Student: What surface does this minibinder cover on its target, a WYL domain-containing protein from Pseudomonadota?

The target sequence is MPTKILLEAIARKNCIEAVYNRSAVKLAPHILYTRHGEIYLDAVTMAREGKPPREVKIGSFKVTGLSEVALAPDGFRTQPVFEPEAERYAGVTLFAIEP

The starting binder is MKEEAKAVRRLIEELRYYYKRVDDEEEKEEVRELLRFLARYPLKGGPAFEEYIELFAAVGDVDDEEVYRKAMRQIIRYAVKKLRKAA

The two are predicted to dock like this:
Amino acid sequence: MPTKILLEAIARKNCIEAVYNRSAVKLAPHILYTRHGEIYLDAVTMAREGKPPREVKIGSFKVTGLSEVALAPDGFRTQPVFEPEAERYAGVTLFAIEP
Amino acid sequence: MKEEAKAVRRLIEELRYYYKRVDDEEEKEEVRELLRFLARYPLKGGPAFEEYIELFAAVGDVDDEEVYRKAMRQIIRYAVKKLRKAA
């Protein structure tokens, strides 16, 4: 379970590298929360298979589906696309990035 | 059951450690509230709190003091908010 690395990354504003659905991803993790008894991470994808995305958007990642999780040296700033007051986080937030 | 009880005992120890390092009275009260809940947890535990127990276990392994403090503060606050809502 990669929970410690995710906590460190959110607290420090460091990217992580991981494998999700067999794809290598570099993520900027923003919030851990629950959905139907499962822990989810909402993060901005910084790279997929080594290539940057065409647009900045927040994605939802099931934490148990993340493998080979490692803290990356890359820092990031809290992204404007992240809406901490979104209804999906209400009452179910576990840990969130600070402004 | 045995794994959950072990996790709860670890969490109680972690919260007592954290309590000794907290200077803010409101945060101390929140920690006391969690400790009171956990003292009854084997009798009154439920699935709604299991994610917090797992998360607290991960925080206990963090070596960086600033990361530890930041995580404990937020998670305690969210956990207490959840307890108060369920009461």
């Amino acid at each position: 379970m990669p929970t410690k690395i995710l906590l460190e990354a959110i607290a420090r504003k460091n990217c992580i590298e991981a494998v999700y659905n067999r794809s290598a991803v570099k993520l900027a993790p923003h919030i851990l929360y629950t959905r139907h008894g499962e822990i989810y991470l909402d993060a901005v994808t910084m790279a997929r298979e080594g290539k940057p995305p065409r647009e900045v958007k927040i994605g939802s990642f099931k934490v148990t589906g993340l493998s080979e999780v490692a803290l990356a040296p890359d820092g990031f700033r809290t992204q404007p696309v992240f809406e901490p007051e979104a209804e999906r986080y209400a009452g179910v937030t576990l840990f969130a990035i600070e402004p | 059951m045995k794994e959950e009880a072990k996790a709860v005992r670890r969490l109680i120890e972690e919260l007592r450690y954290y309590y000794k390092r907290v200077d803010d009275e409101e945060e101390k009260e929140e920690v006391r509230e969690l400790l009171r809940f956990l003292a009854r947890y084997p009798l009154k535990g439920g699935p709604a709190f299991e994610e917090y127990i797992e998360l607290f276990a991960a925080v206990g392994d963090v070596d960086d003091e600033e990361v530890y403090r930041k995580a404990m503060r937020q998670i305690i606050r969210y956990a207490v908010k959840k307890l108060r809502k369920a009461a």

Tutor: It covers a target helix bearing Thr3, Lys4, Leu7, Glu8, Ala11 and Arg12, and neighboring strands bearing Thr34, Ile39, Leu94, Phe95 and Ala96. Every structure and binding verdict here is computed, not measured. Each round mutates the parent sequence, the best binder so far. The residues we discuss between positions 46 and 85 are the binder's, and all others are the target's.

Student: How would you classify Glu51Asp + Leu55Tyr + Lys70Thr + Tyr78Ala?

Tutor: Strongly affinity-reducing, by prediction. In the parent, Glu51, Leu55 and Tyr78 all touch target Leu94, while Lys70 hydrogen-bonds to Ala11's backbone. The variant has no reliable placement, so its contacts are unknown.

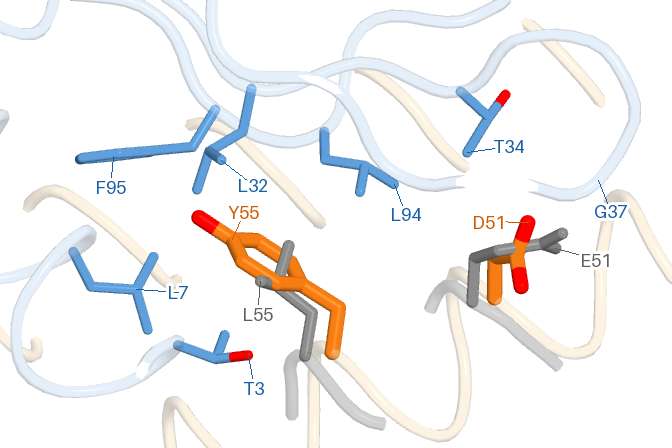
Leu55Tyr and Glu51Asp near target Leu7, Thr34 and Leu94, with old side chains gray, new ones orange and target residues blue. Only one of the repeated predictions is pictured each time, with dashes for its possible hydrogen bonds; the text goes by what most predictions agree on, which may be fewer bonds.

Student: Would Glu51Arg + Asp61His + Val67His + Gln74Phe be a step backward?

Tutor: Yes, predicted binding worsens greatly, and the pose is uncertain. Phenylalanine cannot make Gln74's hydrogen bond to target Ala96's backbone, and histidine may crowd Val67's place against the target helix, but no single cause is isolated.

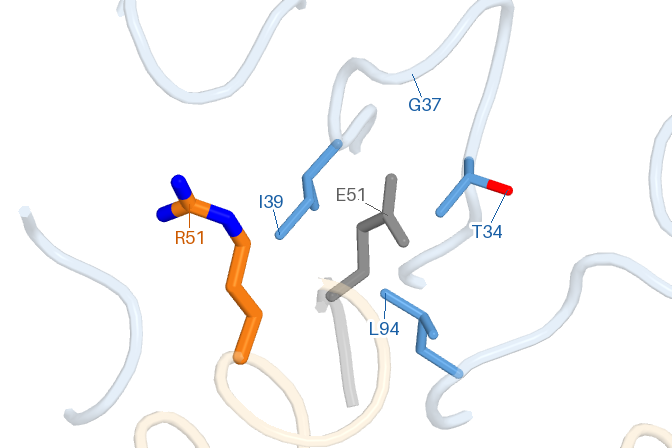
Glu51Arg, laid onto the earlier design's pose, near target Thr34, Ile39 and Leu94.

Student: Does Tyr52Phe + Lys70His give better affinity than the parent sequence has?

Tutor: No, far poorer predicted affinity, with no dependable pose. Phenylalanine lacks the hydroxyl for bonding to target Thr93's backbone, and histidine lacks lysine's reach toward Ala11 and Glu98. Either could matter.

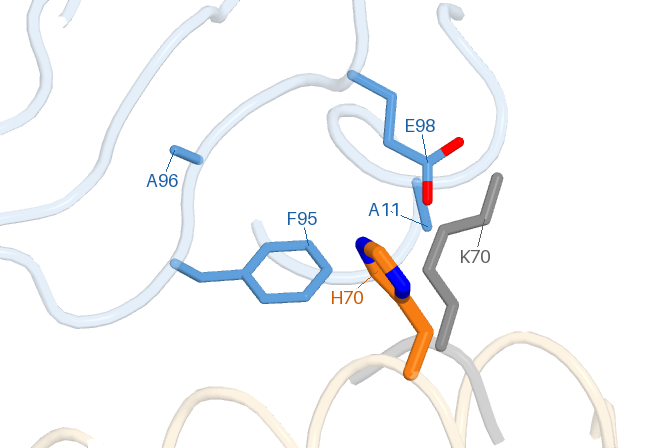
Lys70His near target Ala11, Phe95 and Glu98.

Student: Would the binder bind better or worse after Leu55Phe + Gln74Leu?

Tutor: Worse, the model suggests. Phe55 keeps leucine's contacts with target Leu7 and Leu94 and adds Thr3, Leu32, Ile39 and Phe95. Leu74 still meets Phe95 but cannot hydrogen-bond to Ala96. The lost bond may outweigh the added contact, or the ring may fit poorly.

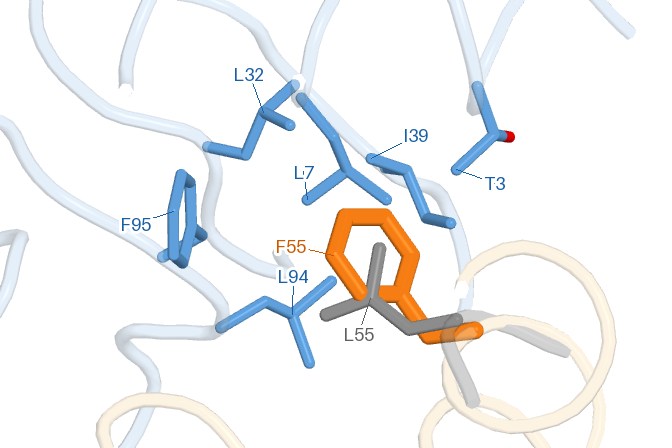
Leu55Phe among target Leu7, Leu32, Ile39 and Leu94.

Student: Is Asp64Phe + Val67Ala + Ala71Met + Lys82Glu a gain-of-affinity change?

Tutor: No, it sharply reduces predicted affinity and leaves the placement unresolved. It removes Asp64's salt bridge to target Arg12, shrinks Val67, lengthens the side chain facing Phe95 and reverses a peripheral charge, so blame is hard to assign.

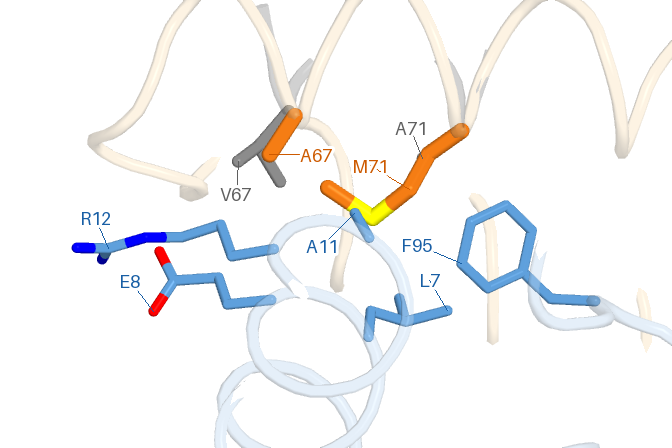
Val67Ala and Ala71Met near target Ala11, Arg12 and Phe95.

Student: Does Glu51Lys + Ala71Thr enhance binding?

Tutor: No, it reduces modelled binding. Lys51 keeps target Thr34 and Ile39 but loses Leu94, while Lys82 gains a bond to Gly91's backbone. Thr71, like alanine, touches only Phe95, and its hydroxyl may be unwelcome beside that ring.

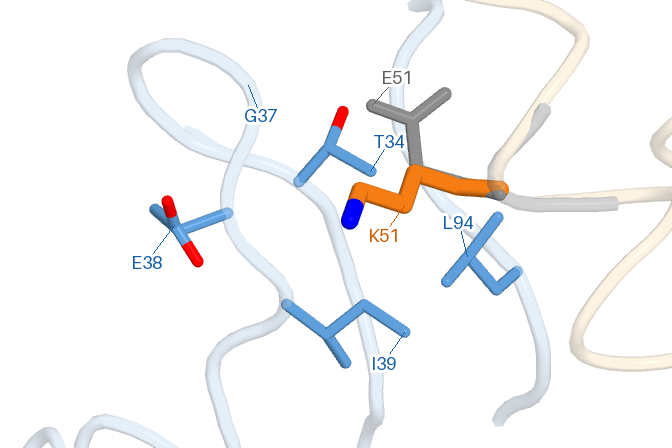
Glu51Lys near target Thr34, Ile39 and Leu94.

Student: Where do you place Asp61His + Ile75Tyr?

Tutor: As strongly affinity-reducing in the prediction, without a trustworthy pose. Asp61 bonds to target Lys4 through its backbone, which histidine could also do, though without the complementary charge. Tyrosine may be too bulky where Ile75 meets Phe95.

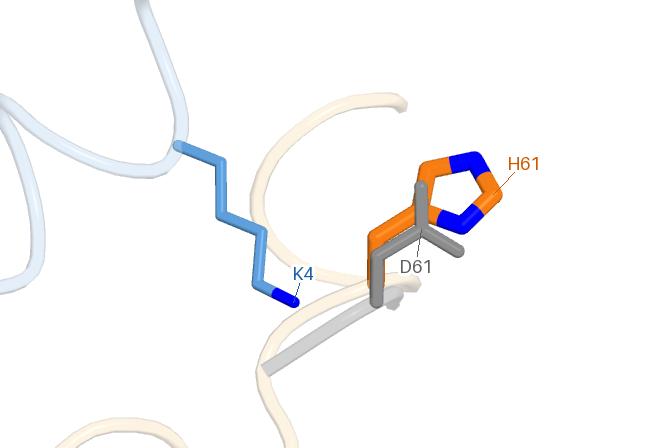
Asp61His beside target Lys4.

Student: Would Ala48Val + Ala71Ile set the binder back?

Tutor: No, it is a predicted step forward, and becomes the parent sequence. Where Ala71 reaches only target Phe95, isoleucine also reaches Leu7 and Ala11, spanning helix and strand. Neither residue at 48 makes steady contact, so filling that nonpolar gap is the likelier explanation.

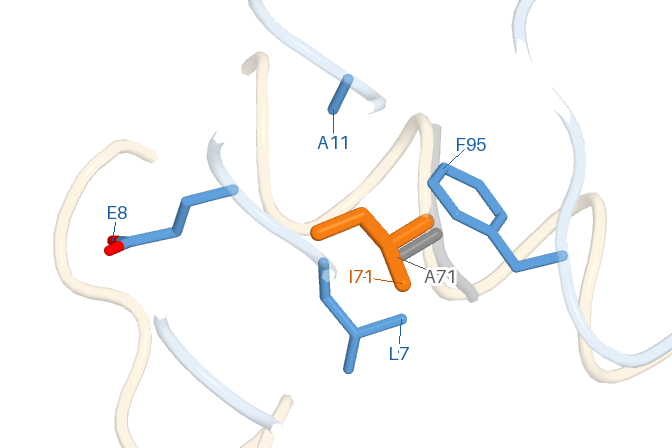
Ala71Ile among target Leu7, Ala11 and Phe95.

Student: Does Gly46Ser + Val67Thr beat the parent's affinity?

Tutor: No, predicted affinity is about equal, so the parent stays. Position 46 remains out of contact, and Thr67, similar in shape to valine, keeps target Glu8 and Arg12. Salt bridges from Asp64 to Arg12 and Lys70 to Glu98 disappear, apparently at little cost.

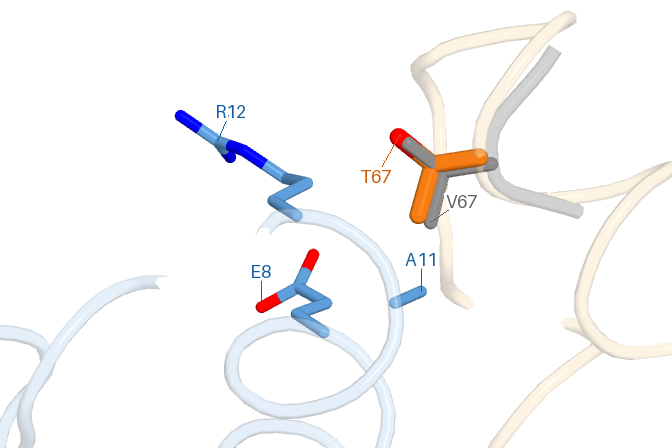
Val67Thr near target Glu8, Ala11 and Arg12.

Student: Is binding better or worse after Leu55Gln + Asp61Ser + Gln74Met?

Tutor: Much worse, as modelled. Gln55 trades target Thr3 and Leu94 for Leu7, placing a polar amide on a greasy patch. Met74 loses the Ala96 hydrogen bond. Ser61 preserves the Lys4 contacts, which makes the other two mutations likelier culprits.

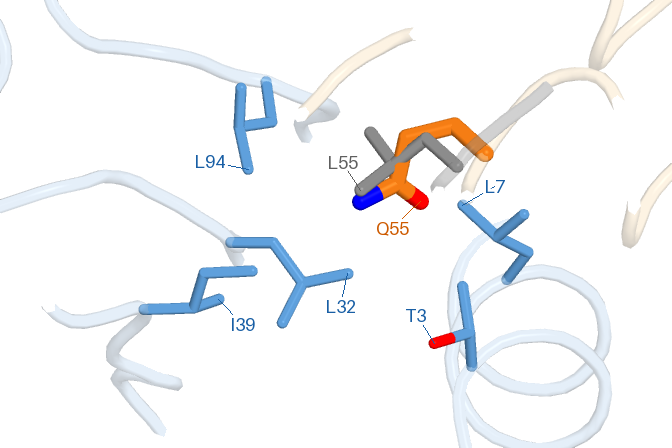
Leu55Gln near target Thr3, Leu7 and Leu94.

Student: Does Glu51Lys + Ala58Arg + Ile71Met + Tyr78Arg gain affinity?

Tutor: No, computed affinity falls steeply. Lys51 touches more of the target and both arginines keep their predecessors' partners, but Met71 loses target Ala11, and Lys70 loses Ala11 and Glu98. Added positive charge, particularly beside Lys4, may also hurt.

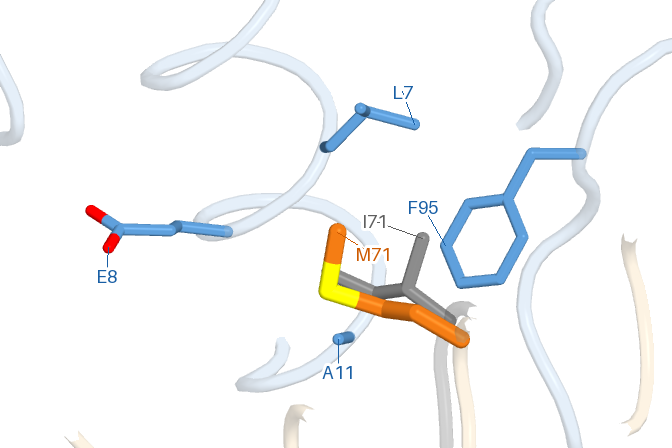
Ile71Met near target Leu7, Ala11 and Phe95.

Student: Does Tyr52Phe + Ile53Leu + Ile75Leu strengthen binding?

Tutor: Yes, it enhances predicted binding and is carried forward. Phe52 still touches target Leu94, Leu75 still touches Phe95, and position 53 makes no steady contact. Nearby, Glu51 regains Leu94, Tyr78 gains Phe95 and Lys82 bonds to Gly91, suggesting subtly better seating. Tyr52 has no hydrogen bond to lose in this parent, and the result casts suspicion on Lys70His in the earlier pair.

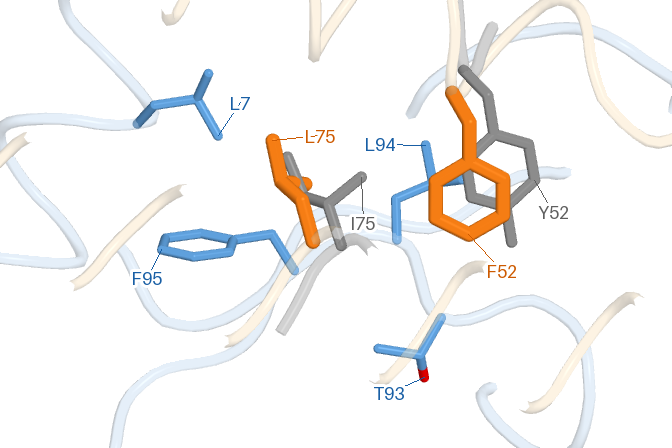
Tyr52Phe and Ile75Leu near target Leu94 and Phe95.

Student: How does Leu55Ala + Ala58Ser + Asp64Glu + Ile71Leu classify?

Tutor: Strongly affinity-reducing, by prediction, with no settled pose. Alanine probably leaves a hollow where Leu55 meets target Thr3, Leu7 and Leu94, though the three subtler swaps may contribute.

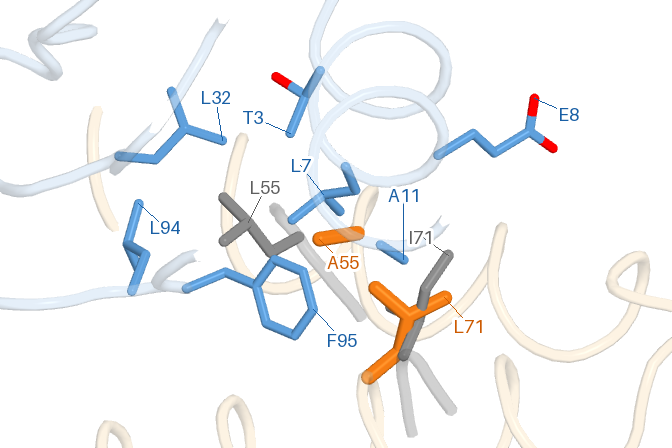
Ile71Leu and Leu55Ala near target Leu7, Leu94 and Phe95.

Student: Would Leu55Trp + Ala58Tyr be a step backward?

Tutor: Yes, a large predicted one. Trp55 reaches target Leu32 and Ile39 but gives up Leu94, while Tyr58 keeps alanine's partners, Thr3 and Lys4. Glu51 and Val62 lose contacts, so the big rings may be displacing this part of the binder.

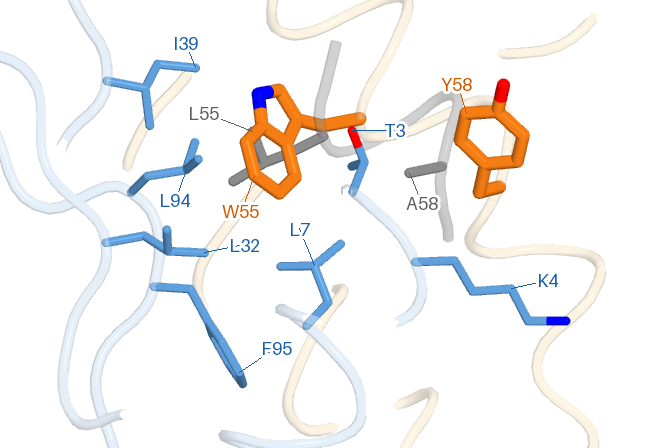
Leu55Trp and Ala58Tyr near target Thr3, Lys4, Leu7 and Ile39.

Student: Does Ala58Asp + Val67Asp + Gln74Asn + Leu75Tyr offer better affinity?

Tutor: No, much poorer predicted affinity, and no credible placement. Two carboxylates face the target helix, asparagine may fall short of Ala96, and tyrosine again adds bulk at Phe95. Any of these could be responsible.

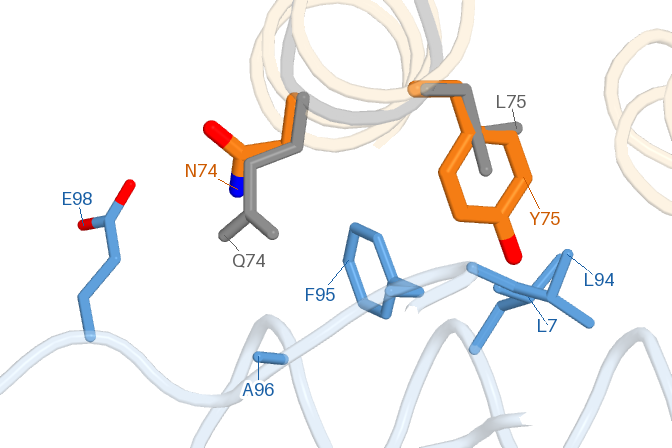
Gln74Asn and Leu75Tyr, laid onto the earlier design's pose, near target Phe95 and Ala96.

Student: Would it bind better or worse with Ala58Asp + Leu75Ile?

Tutor: Far worse, the model says. Asp58 loses target Thr3 and only grazes Lys4, while Ile75 and Tyr78 both leave Phe95. Earlier parents tolerate Ile75, so I suspect the aspartate, whose charge may be costly to bury even near a lysine.

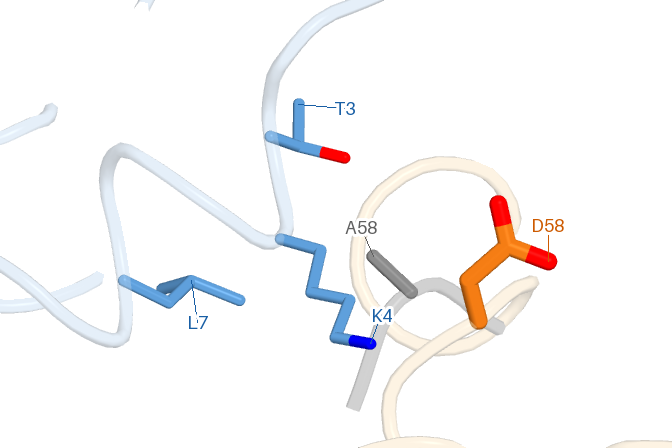
Ala58Asp near target Thr3, Lys4 and Leu7.

Student: Is Pro47Glu + Lys85Ala a gain-of-affinity pair?

Tutor: Yes, predicted affinity improves, giving a new parent sequence. Neither new residue steadily contacts the target, and Lys85 only brushes Gly91 beforehand. Glu54 gains a hydrogen bond to target Thr3 as Lys82 loses its bond to Gly91. The contacts don't reveal how the mutations cause this.

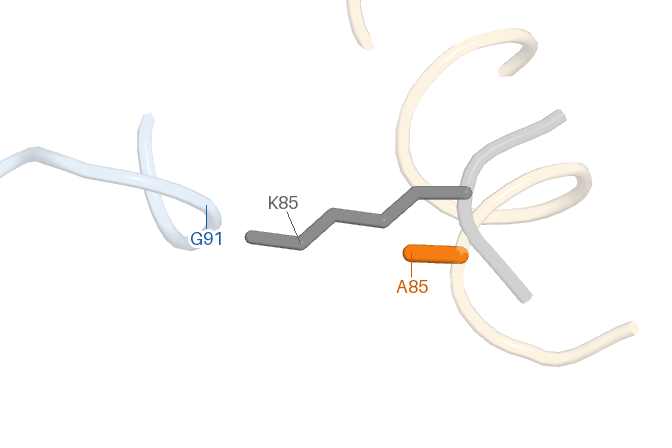
Lys85Ala near target Gly91.

Student: Does Glu54Thr + Asp64Thr enhance binding?

Tutor: No, it greatly reduces modelled binding. Thr54 loses the hydrogen bond to target Thr3, Thr64 cannot form the Arg12 salt bridge, and Ile71 slips off Ala11. Since that bridge appears dispensable earlier, shortening Glu54 may matter more.

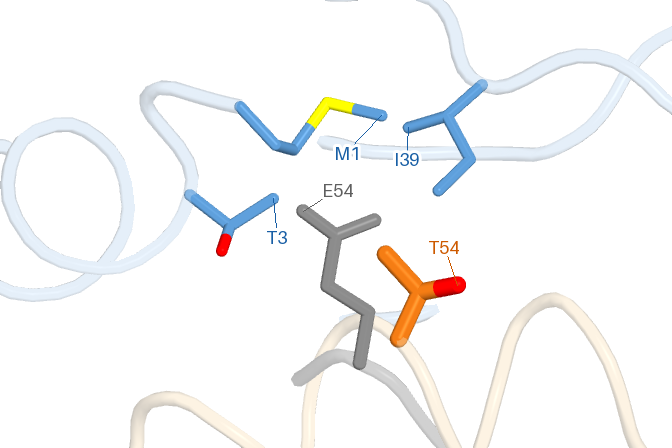
Glu54Thr near target Met1, Thr3 and Ile39.

Student: How would you classify Glu51Gly + Asp63Pro + Val67Thr + Tyr78Asn?

Tutor: Affinity-enhancing, by prediction, and it is kept. Asn78 exchanges tyrosine's contacts with target Thr93, Leu94 and Phe95 for a hydrogen bond to Leu94's backbone. Pro63 removes a negative charge near Glu8, and Thr67 retains Glu8 and Arg12. Gly51 largely vacates Ile39, which Glu54 now touches. The new bond and relieved repulsion plausibly help, although neither is isolated, and the gain comes despite losing the Asp61–Lys4 and Asp64–Arg12 interactions.

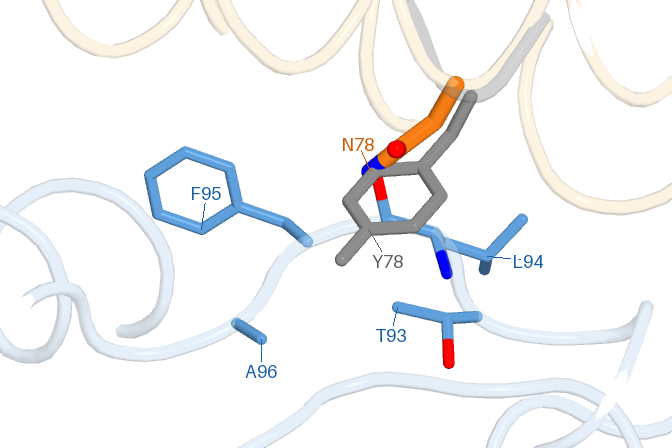
Tyr78Asn near target Thr93, Leu94 and Phe95.

Student: Which design is best overall?

Tutor: That one, which adds to the gains from the Ala71Ile, Ile75Leu and Pro47Glu rounds. It has a confidently modelled interface and is predicted to bind far better than the start.

Its sequence is MKEEAKAVRRLIEELRYYYKRVDDEEEKEEVRELLRFLARYPLKGGEVFEGFLELFAAVGDVPDEETYRKIMRQLIRNAVKKLRAAA

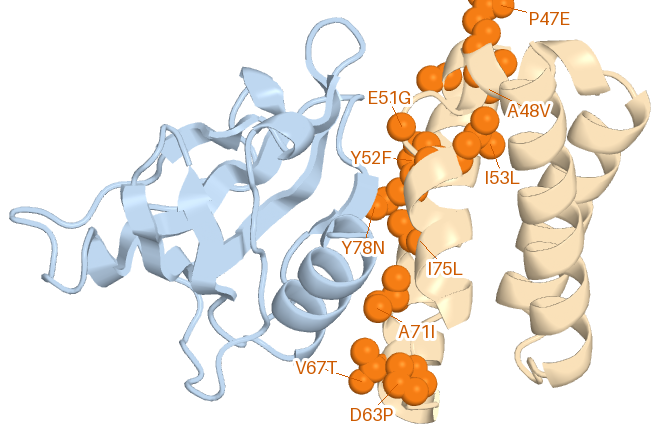
The final complex, with the target pale blue, the binder pale orange and side chains that differ from the start as orange spheres.

Student: So what does this target want from a binder?

Tutor: The predictions favor a closely fitted nonpolar center over target Leu7, Ala11, Leu94 and Phe95, supplied by Phe52, Leu55, Ile71 and Leu75, with a small Ala58 against Thr3 and Lys4. Around it they favor polar side chains that reach hydrogen-bond partners: Glu54 to Thr3, and Lys70, Gln74 and Asn78 to the backbones of Ala11, Ala96 and Leu94. Position 67 accepts valine or threonine, and the Arg12 salt bridge seems optional.

They disfavor moving away from leucine at 55, alanine at 58 or glutamine at 74, and putting tyrosine at 75. Those warnings come from combined mutations, so they are inferences, but they suggest that fit matters more here than simply touching more of the target.